# Reading a minibinder interface: a Methylobacteriaceae tail terminator

The target is a tail terminator protein from Methylobacteriaceae, possibly a single domain of it: MIRLPSASNDVVWIDLFPGVRVRVRPHTVAAIIVARADAGKVFRADEANADPQTGAKATSAMVRSLARFAIIEWEGVGGEDDLPAEVTLDGIDALMSVWPAYDGFERLYVGPALSGEAEKNG

The starting design is a minibinder of 94 residues: SEEEREELKLQLELLQRVKERIEKEKPTPEEIDKIAEEEFEKIKKENGVPDDSPFSGFAKHLILIAKILPGDEEGTKIFLRYLKNQIKFIKKQL

Folding the sequences together gives this model.
Amino acid sequence: MIRLPSASNDVVWIDLFPGVRVRVRPHTVAAIIVARADAGKVFRADEANADPQTGAKATSAMVRSLARFAIIEWEGVGGEDDLPAEVTLDGIDALMSVWPAYDGFERLYVGPALSGEAEKNG
Amino acid sequence: SEEEREELKLQLELLQRVKERIEKEKPTPEEIDKIAEEEFEKIKKENGVPDDSPFSGFAKHLILIAKILPGDEEGTKIFLRYLKNQIKFIKKQL
Repeated sequence: MIRLPSASNDVVWIDLFPGVRVRVRPHTVAAIIVARADAGKVFRADEANADPQTGAKATSAMVRSLARFAIIEWEGVGGEDDLPAEVTLDGIDALMSVWPAYDGFERLYVGPALSGEAEKNG
Repeated sequence: SEEEREELKLQLELLQRVKERIEKEKPTPEEIDKIAEEEFEKIKKENGVPDDSPFSGFAKHLILIAKILPGDEEGTKIFLRYLKNQIKFIKKQL
């Protein structure tokens, strides 16, 4: 008898940097596949040339794709009126343009998701 | 600067070693990120490079790229093209 892994419904908070945290869904195989496809588009767009930034652009596409999938709540993110901003796709993209937030999300969410995906595929 | 030049030389060495290993050993697509990790560790030991150095950041990003590409022959071809282009870019700066 093979015991299937139970689906994790643990939505957790991760601290991106001091004063800013996001609440995230656990990654899924489908989300990883979509994010890899988004990164793949960047590499394919650079097929005929040698854009030195292609790697960084592809990595950014991966990170942003997973952020759009995963982030459902946040704290420490304000709008133009200094009131708490709602979590929207445009808001998530804006947050990922802030280097400490991007770095925190890549390190704390994306890295583990890719390591878990590799083990599942093995 | 001299520090920037030495950094570029380390980056170039890593890229060349990874590309040459892939071309010679013909690894499965699933083995490519391990090759990048192994060559990073070797260069790190050979040169006494700290884990928080710019070179280590560059190497970790290269390994991440290997992990985000598809684990098939198309992904390998894309990665080899990426390596070739980065080598060319760094050589122009040296």

All structures and outcomes here are computed predictions, not laboratory measurements.

The site is mostly helical. The binder's third helix lies against target Arg36, Ala39, Phe43, Gly55, Thr59, Met62 and Glu106. Its fourth helix also meets target Phe43 and continues past target Glu47 to a loop carrying target Pro52.

Each mutant is made from, and compared with, the best design so far, which we call the template. Residues belong to the binder unless identified as the target's.

## 1. Arginine 81 to histidine

Arg81, in the fourth helix, rests against target Glu47. Per the model, histidine here probably leaves recognition of the target intact, and the template stays.

His81 hydrogen-bonds to the backbone of target Glu47, while Phe89 picks up target Ala50 and Asp51. Arginine's long, charged side chain seems dispensable in this setting.

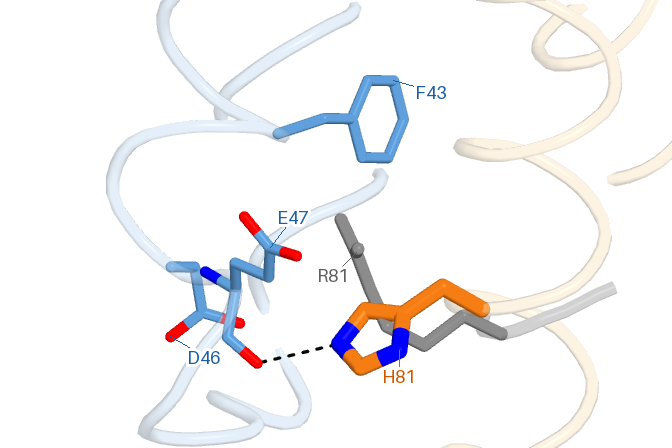
Arginine 81 to histidine near target Phe43, Asp46 and Glu47, with the old side chain gray, the new one orange and target residues blue. Here and below, any dashes link polar atoms that lie close in one sampled model; the description keeps to bonds found in a majority of the models.

## 2. Leucine 64 to valine, arginine 81 to lysine

Leu64, in the third helix, lies against target Thr59 and Glu106, and Arg81 against target Glu47. Benchmarked against the template, this mutant ranks far lower for predicted binding and is dropped.

The model cannot place it reliably on the target. Valine is shorter than leucine and less comfortable in a helix, making it a plausible cause, but the lysine is not tested separately.

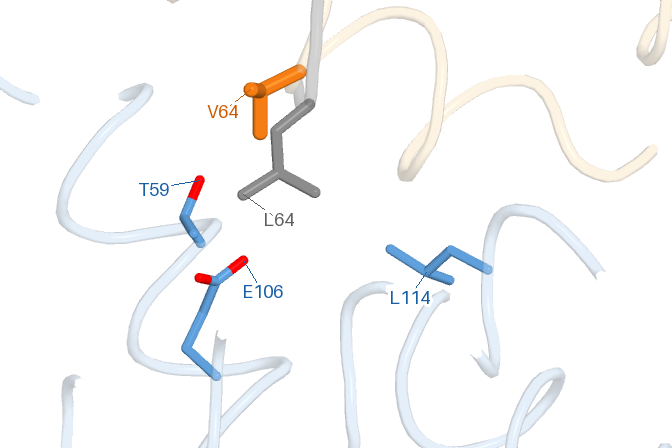
Leucine 64 to valine, with target Thr59, Glu106 and Leu114.

## 3. Glutamine 86 to phenylalanine

Gln86, in the fourth helix, hydrogen-bonds to the backbone of target Pro52. The prediction for phenylalanine is unfavorable, so glutamine stays.

No dependable complex emerges. A phenyl ring cannot replace the amide's hydrogen bond, and its bulk may also crowd the target loop.

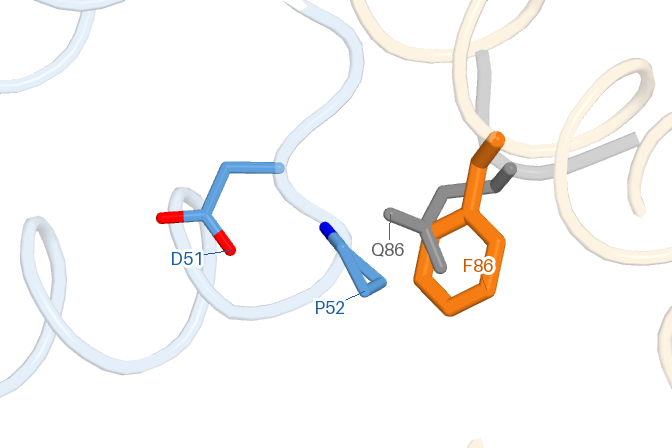
Glutamine 86 to phenylalanine, with target Asp51 and Pro52.

## 4. Lysine 77 to arginine, arginine 81 to valine

Lys77 has no steady contact with the target, while Arg81, one helical turn along, touches target Glu47. Together the mutations improve predicted affinity, and both enter the template.

Arg77 forms a salt bridge with target Glu47, and Val81 still sits against that glutamate. The pair may divide the work, with one supplying charge and the other compact packing. We cannot credit either alone.

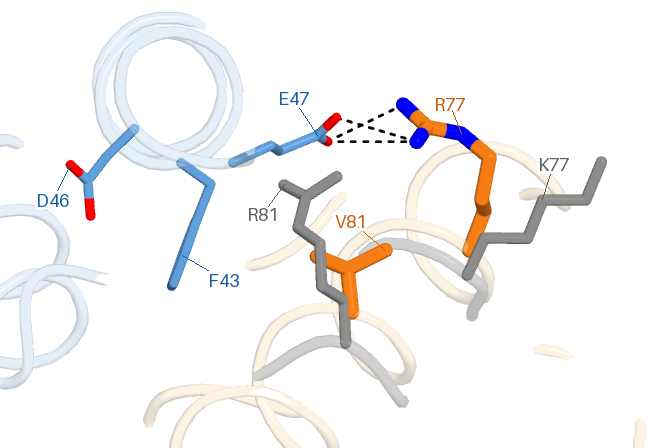
Lysine 77 to arginine and arginine 81 to valine, with target Phe43, Asp46 and Glu47.

## 5. Glycine 71 to methionine

Gly71, in the loop between the third and fourth helices, makes no lasting target contact. According to the model, methionine probably enhances recognition, and it is carried forward.

Met71 lies along target Arg36, which Pro70 now also touches. Ile68 reaches target Thr59, although His61 loses its hydrogen bond there and Tyr82 leaves target Gly55. An arginine has a nonpolar stem, and covering it with a flexible, oily side chain may explain the gain.

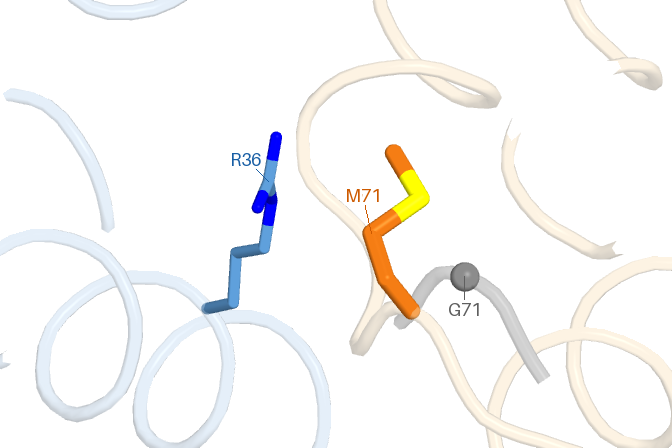
Glycine 71 to methionine, with target Arg36.

## 6. Proline 70 to leucine, methionine 71 to glycine

Both loop residues rest on target Arg36. Set against the template, the double mutant ranks far lower for computed binding and is discarded.

Leu70 makes a backbone hydrogen bond to target Arg36, but Gly71 only grazes it. Farther off, Val81 and Asn85 lose their contacts with target Glu47. Undoing the methionine probably costs something, given mutant 5, though leucine may contribute.

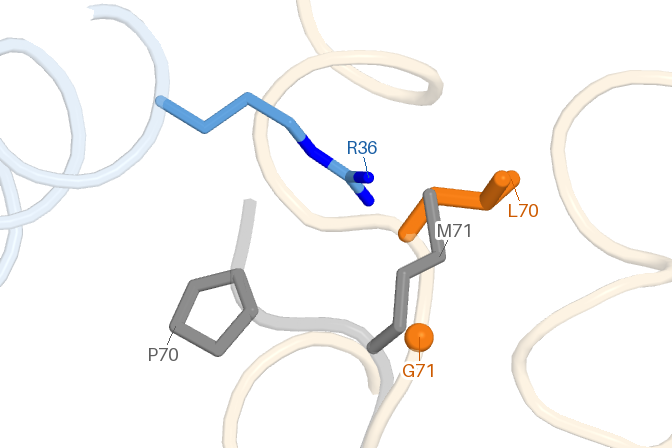
Proline 70 to leucine and methionine 71 to glycine near target Arg36, with the old binder laid onto the new pose.

## 7. Glutamate 74 to phenylalanine

Glu74, early in the fourth helix, forms a salt bridge with target Arg44. The modelled effect of phenylalanine is strongly unfavorable, and the template is unchanged.

Phe74 leans on target Arg44 and Glu47, while contacts shift elsewhere, including the loss of Pro70's with target Arg36. A large nonpolar ring seems a poor substitute for an acid in this charged neighborhood.

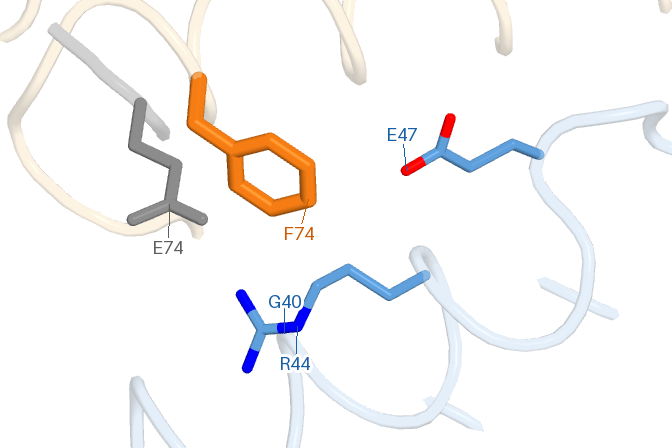
Glutamate 74 to phenylalanine, with target Gly40, Arg44 and Glu47.

## 8. Phenylalanine 89 to lysine

Phe89, late in the fourth helix, sits against target Pro52. Lysine leaves predicted affinity about as it is and is not adopted.

Lys89 hardly reaches the proline. Asn85 trades target Ala50 for target Asn49, and Val81 loses target Glu47. Apparently the aromatic ring contributes little.

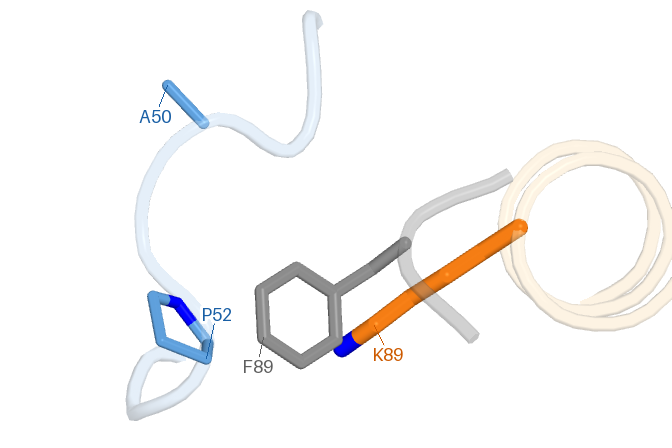
Phenylalanine 89 to lysine, with target Ala50 and Pro52.

## 9. Phenylalanine 89 to isoleucine

Again we begin with Phe89 on target Pro52. Per the model, isoleucine probably enhances recognition, and this mutant becomes the template.

Ile89 contacts both target Ala50 and Pro52. His61 regains its hydrogen bond to target Thr59, while Glu74 loses its salt bridge to target Arg44. A compact, branched side chain may fit these small nonpolar residues better than a flat ring or a long, charged chain.

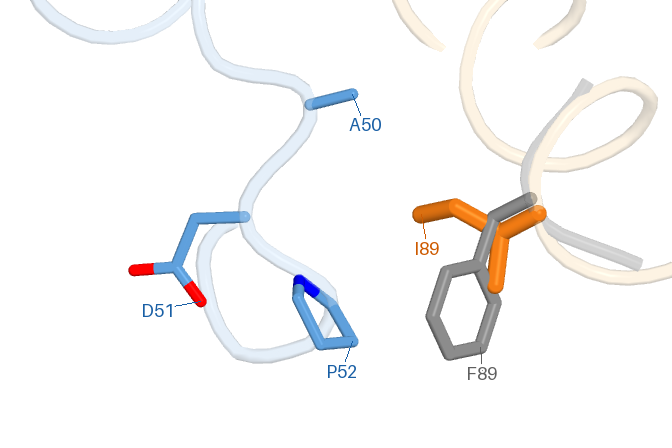
Phenylalanine 89 to isoleucine, with target Ala50, Asp51 and Pro52.

## 10. Proline 70 to arginine

Pro70 rests against target Arg36. Benchmarked against the template, the arginine mutant ranks higher for predicted binding and replaces it.

Arg70 hydrogen-bonds to the backbone of target Leu114 and touches target Ala118. Leu64 settles against target Thr59 and Glu106, while Ile68 gives up target Ala39 and Ala58. Note that Arg70 is close to the like charge of target Arg36. Its reach to a further target helix may outweigh that repulsion.

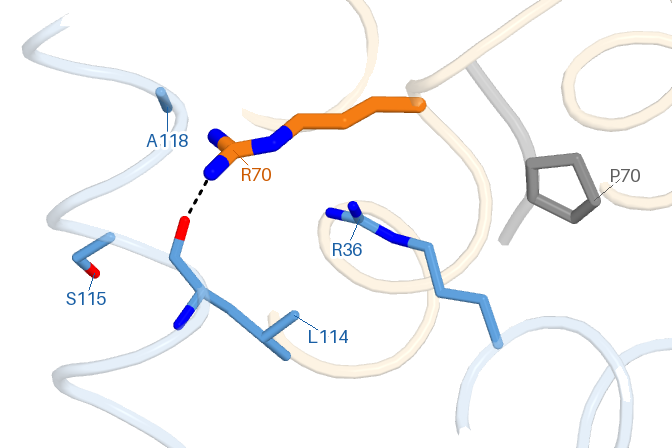
Proline 70 to arginine near target Arg36, Leu114, Ser115 and Ala118, with the old binder laid onto the new pose.

## 11. Isoleucine 68 to valine

Ile68, in the third helix, contacts target Thr59 and Met62 and makes a backbone hydrogen bond to target Arg36. Valine is predicted to be unfavorable, so isoleucine stays.

Val68 keeps the hydrogen bond and the methionine contact but no longer reaches the threonine. Being one carbon smaller, it probably leaves this space underfilled.

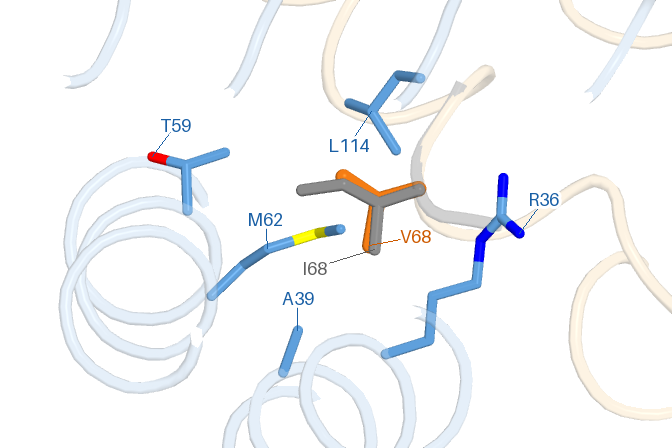
Isoleucine 68 to valine, with target Arg36, Ala39, Thr59, Met62 and Leu114.

## 12. Methionine 71 to glutamate, asparagine 85 to tyrosine

Met71 covers target Arg36. Asn85, in the fourth helix, hydrogen-bonds to the backbone of target Glu47 and touches target Ala50. The pair sharply weakens predicted affinity and is set aside.

The model finds no trustworthy binding mode. Glutamate might seem a natural partner for arginine, but it sacrifices nonpolar surface, and tyrosine may be too large beside the target loop. Either or both could be responsible.

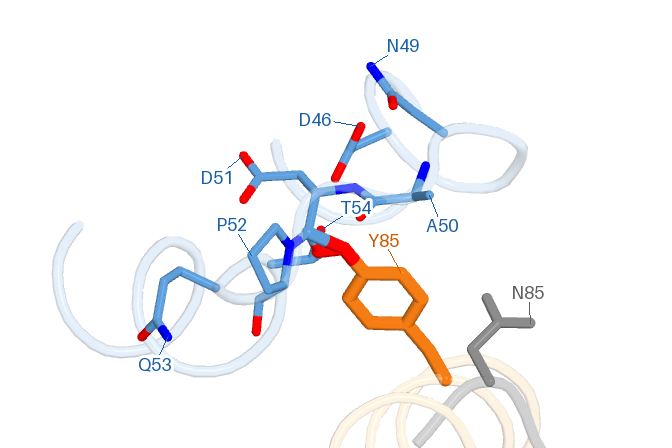
Asparagine 85 to tyrosine, with target Asp46 and the stretch from Asn49 to Thr54.

## 13. Valine 81 to histidine

Val81 sits against target Glu47. By the model's account, histidine probably impairs recognition severely, and valine is retained.

His81 touches that glutamate and hydrogen-bonds to its backbone. However, Arg77 loses its salt bridge, Asn85 its hydrogen bond, and Ile78 its contact with target Arg44. Histidine was neutral in mutant 1, where it replaced arginine and Arg77 was absent. Here it seems to displace an arrangement that valine accommodates, so a residue's value depends on its neighbors.

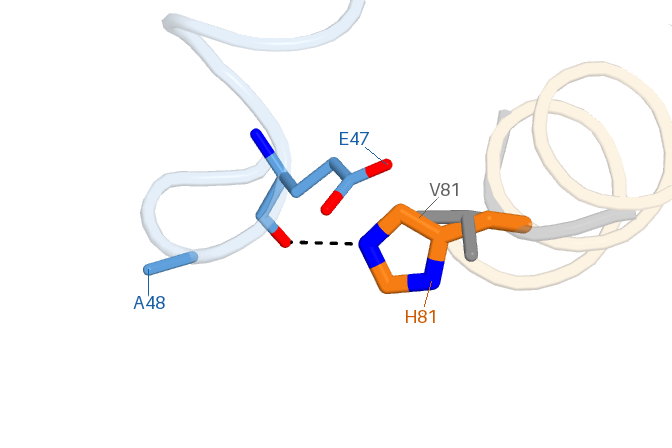
Valine 81 to histidine, with target Glu47 and Ala48.

## 14. Glutamate 74 to proline

By now Glu74 only brushes target Arg44. Compared with the template, the proline mutant ranks far lower for predicted binding and is dropped.

Pro74 has no steady target contact. Ile68 loses its contacts with target Arg36 and Thr59, and Arg70 its hydrogen bond to target Leu114. Proline restricts the backbone and may reposition the preceding loop, so even a residue with little direct contact can matter.

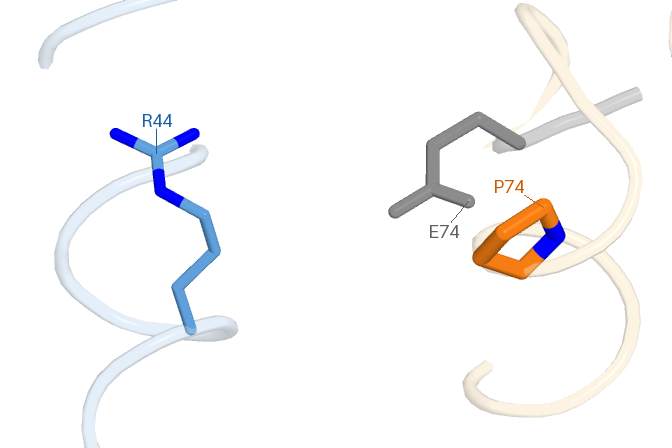
Glutamate 74 to proline, with target Arg44.

## 15. Arginine 70 to leucine, isoleucine 89 to leucine

Arg70 reaches target Leu114 and Ala118, while Ile89 meets target Ala50 and Pro52. The computed effect of the two leucines is strongly unfavorable, and neither is kept.

Leu89 preserves isoleucine's contacts, whereas Leu70 loses the distant helix and scarcely meets target Arg36. This points toward position 70, without isolating it.

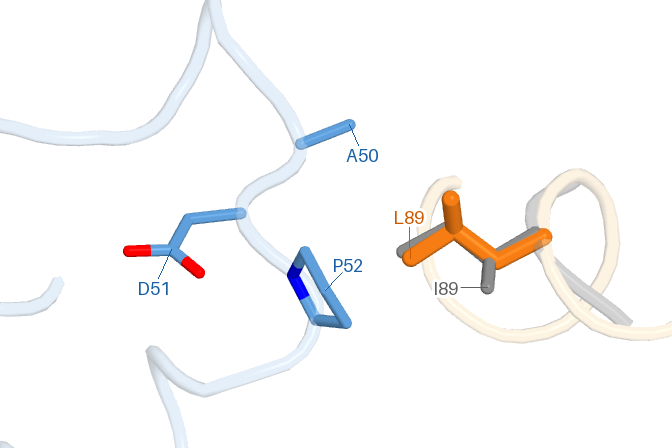
Isoleucine 89 to leucine, with target Ala50, Asp51 and Pro52.

## 16. Asparagine 85 to tryptophan

Asn85 bonds to the backbone of target Glu47 and touches target Ala50. Tryptophan weakens predicted affinity, so the template stands.

Trp85 keeps both interactions, which therefore do not explain the decline. Glu74 now lies near the like charge of target Glu47, perhaps reflecting a shift to accommodate the large ring.

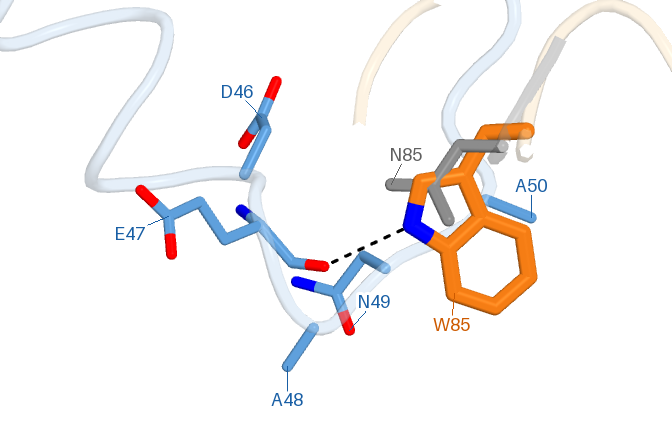
Asparagine 85 to tryptophan, with the target stretch from Asp46 to Ala50.

## 17. Asparagine 85 to threonine

We return to Asn85 and its contacts with target Glu47 and Ala50. Per the model, threonine probably impairs recognition greatly, and asparagine stays.

Thr85 touches target Asn49 instead, and the hydrogen bond disappears. So do those from Ile68 and Arg70, while Glu74 again approaches target Glu47. Threonine may be too short to bond here. With tryptophan's result, this suggests that both size and hydrogen bonding count.

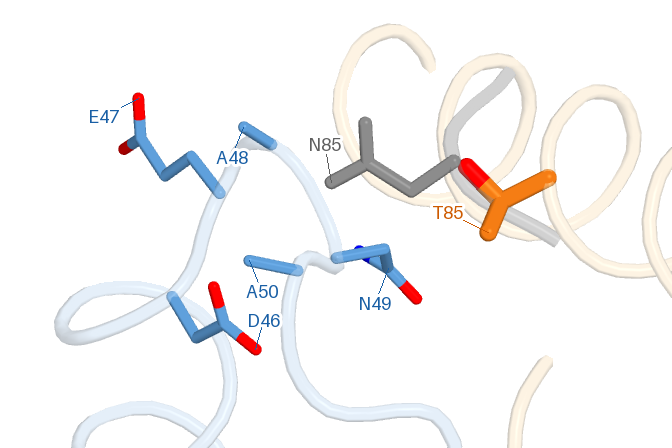
Asparagine 85 to threonine, with the target stretch from Asp46 to Ala50.

## 18. Histidine 61 to tyrosine, leucine 69 to tryptophan

In the third helix, His61 lies against target Gly55 and Thr59, hydrogen-bonding to the latter, and Leu69 meets target Phe43. Benchmarked against the template, this mutant ranks far lower for predicted binding and is discarded.

The model settles on no convincing complex. Both replacements are larger and may overfill the interface, but we cannot separate their effects.

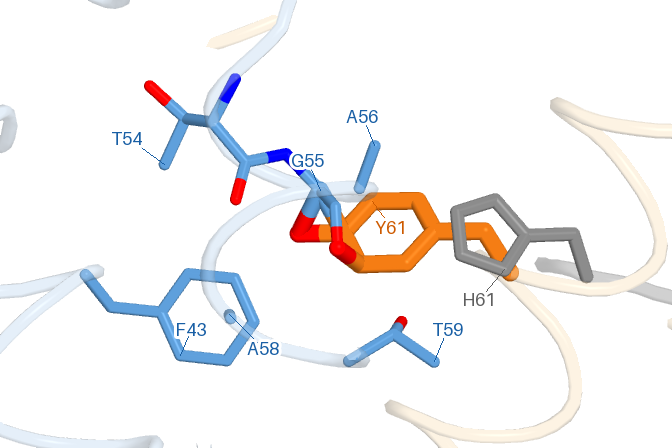
Histidine 61 to tyrosine, with target Phe43, Gly55, Ala56 and Thr59.

## 19. Glutamate 74 to glutamine, valine 81 to isoleucine

Glu74 grazes target Arg44, and Val81 rests on target Glu47. The prediction for this pair is unfavorable, and the template is retained.

Both new residues keep the old contacts, and Ile65 gains target Thr59. The contacts do not explain the loss, although removing a charge or adding bulk could contribute.

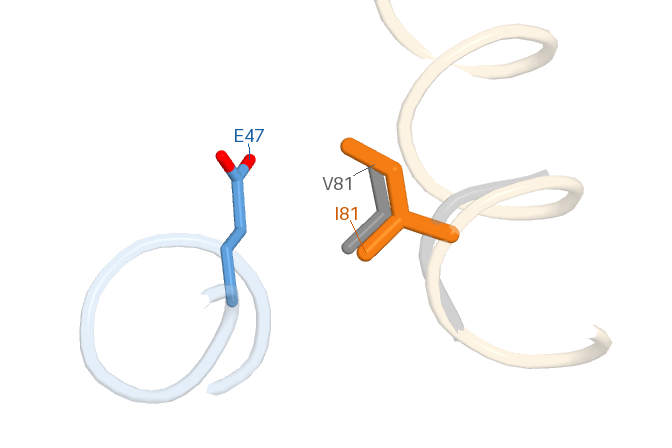
Valine 81 to isoleucine, with target Glu47.

## The best design and what the target wants

The best design is mutant 10, which carries Arg70, Met71, Arg77, Val81 and Ile89. It ranks far above the start for predicted binding, and its interface is modelled with confidence.

Its sequence is: SEEEREELKLQLELLQRVKERIEKEKPTPEEIDKIAEEEFEKIKKENGVPDDSPFSGFAKHLILIAKILRMDEEGTRIFLVYLKNQIKIIKKQL

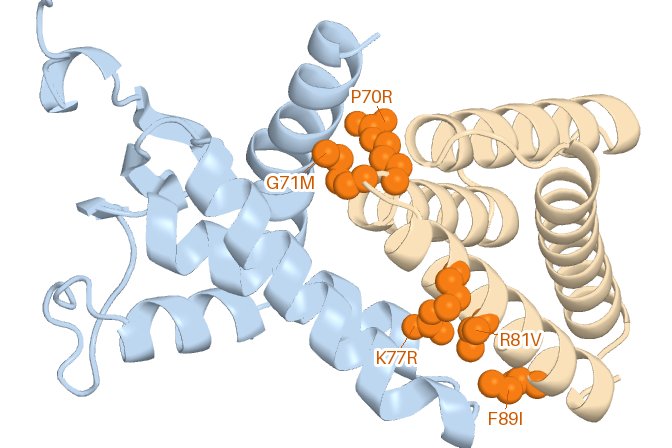
The final complex, with the target pale blue, the binder pale orange and side chains that differ from the start as orange spheres.

The predictions favor a closely fitted nonpolar center. Ile65, Leu69, Ile78 and Tyr82 gather around target Phe43, while His61, Leu64 and Ile68 meet target Thr59. Position 68 prefers isoleucine to valine. Shrinking position 64 or enlarging 61 and 69 also fares poorly, though only paired mutations test these.

In the binder's loop, the model favors methionine at 71 to cover target Arg36, and arginine at 70 to reach target Leu114 and Ala118. Around target Glu47, it favors Arg77 for a salt bridge together with a small Val81, and asparagine at 85 for a backbone hydrogen bond. Near target Ala50 and Pro52, it favors a branched, nonpolar isoleucine at 89, with glutamine retained at 86.

The predictions argue against bulky rings at 74, 85 and 86, proline at 74, threonine at 85, and histidine at 81 once Arg77 and its neighbors are in place. Glutamate remains the favored residue at 74 despite its marginal contact with the target.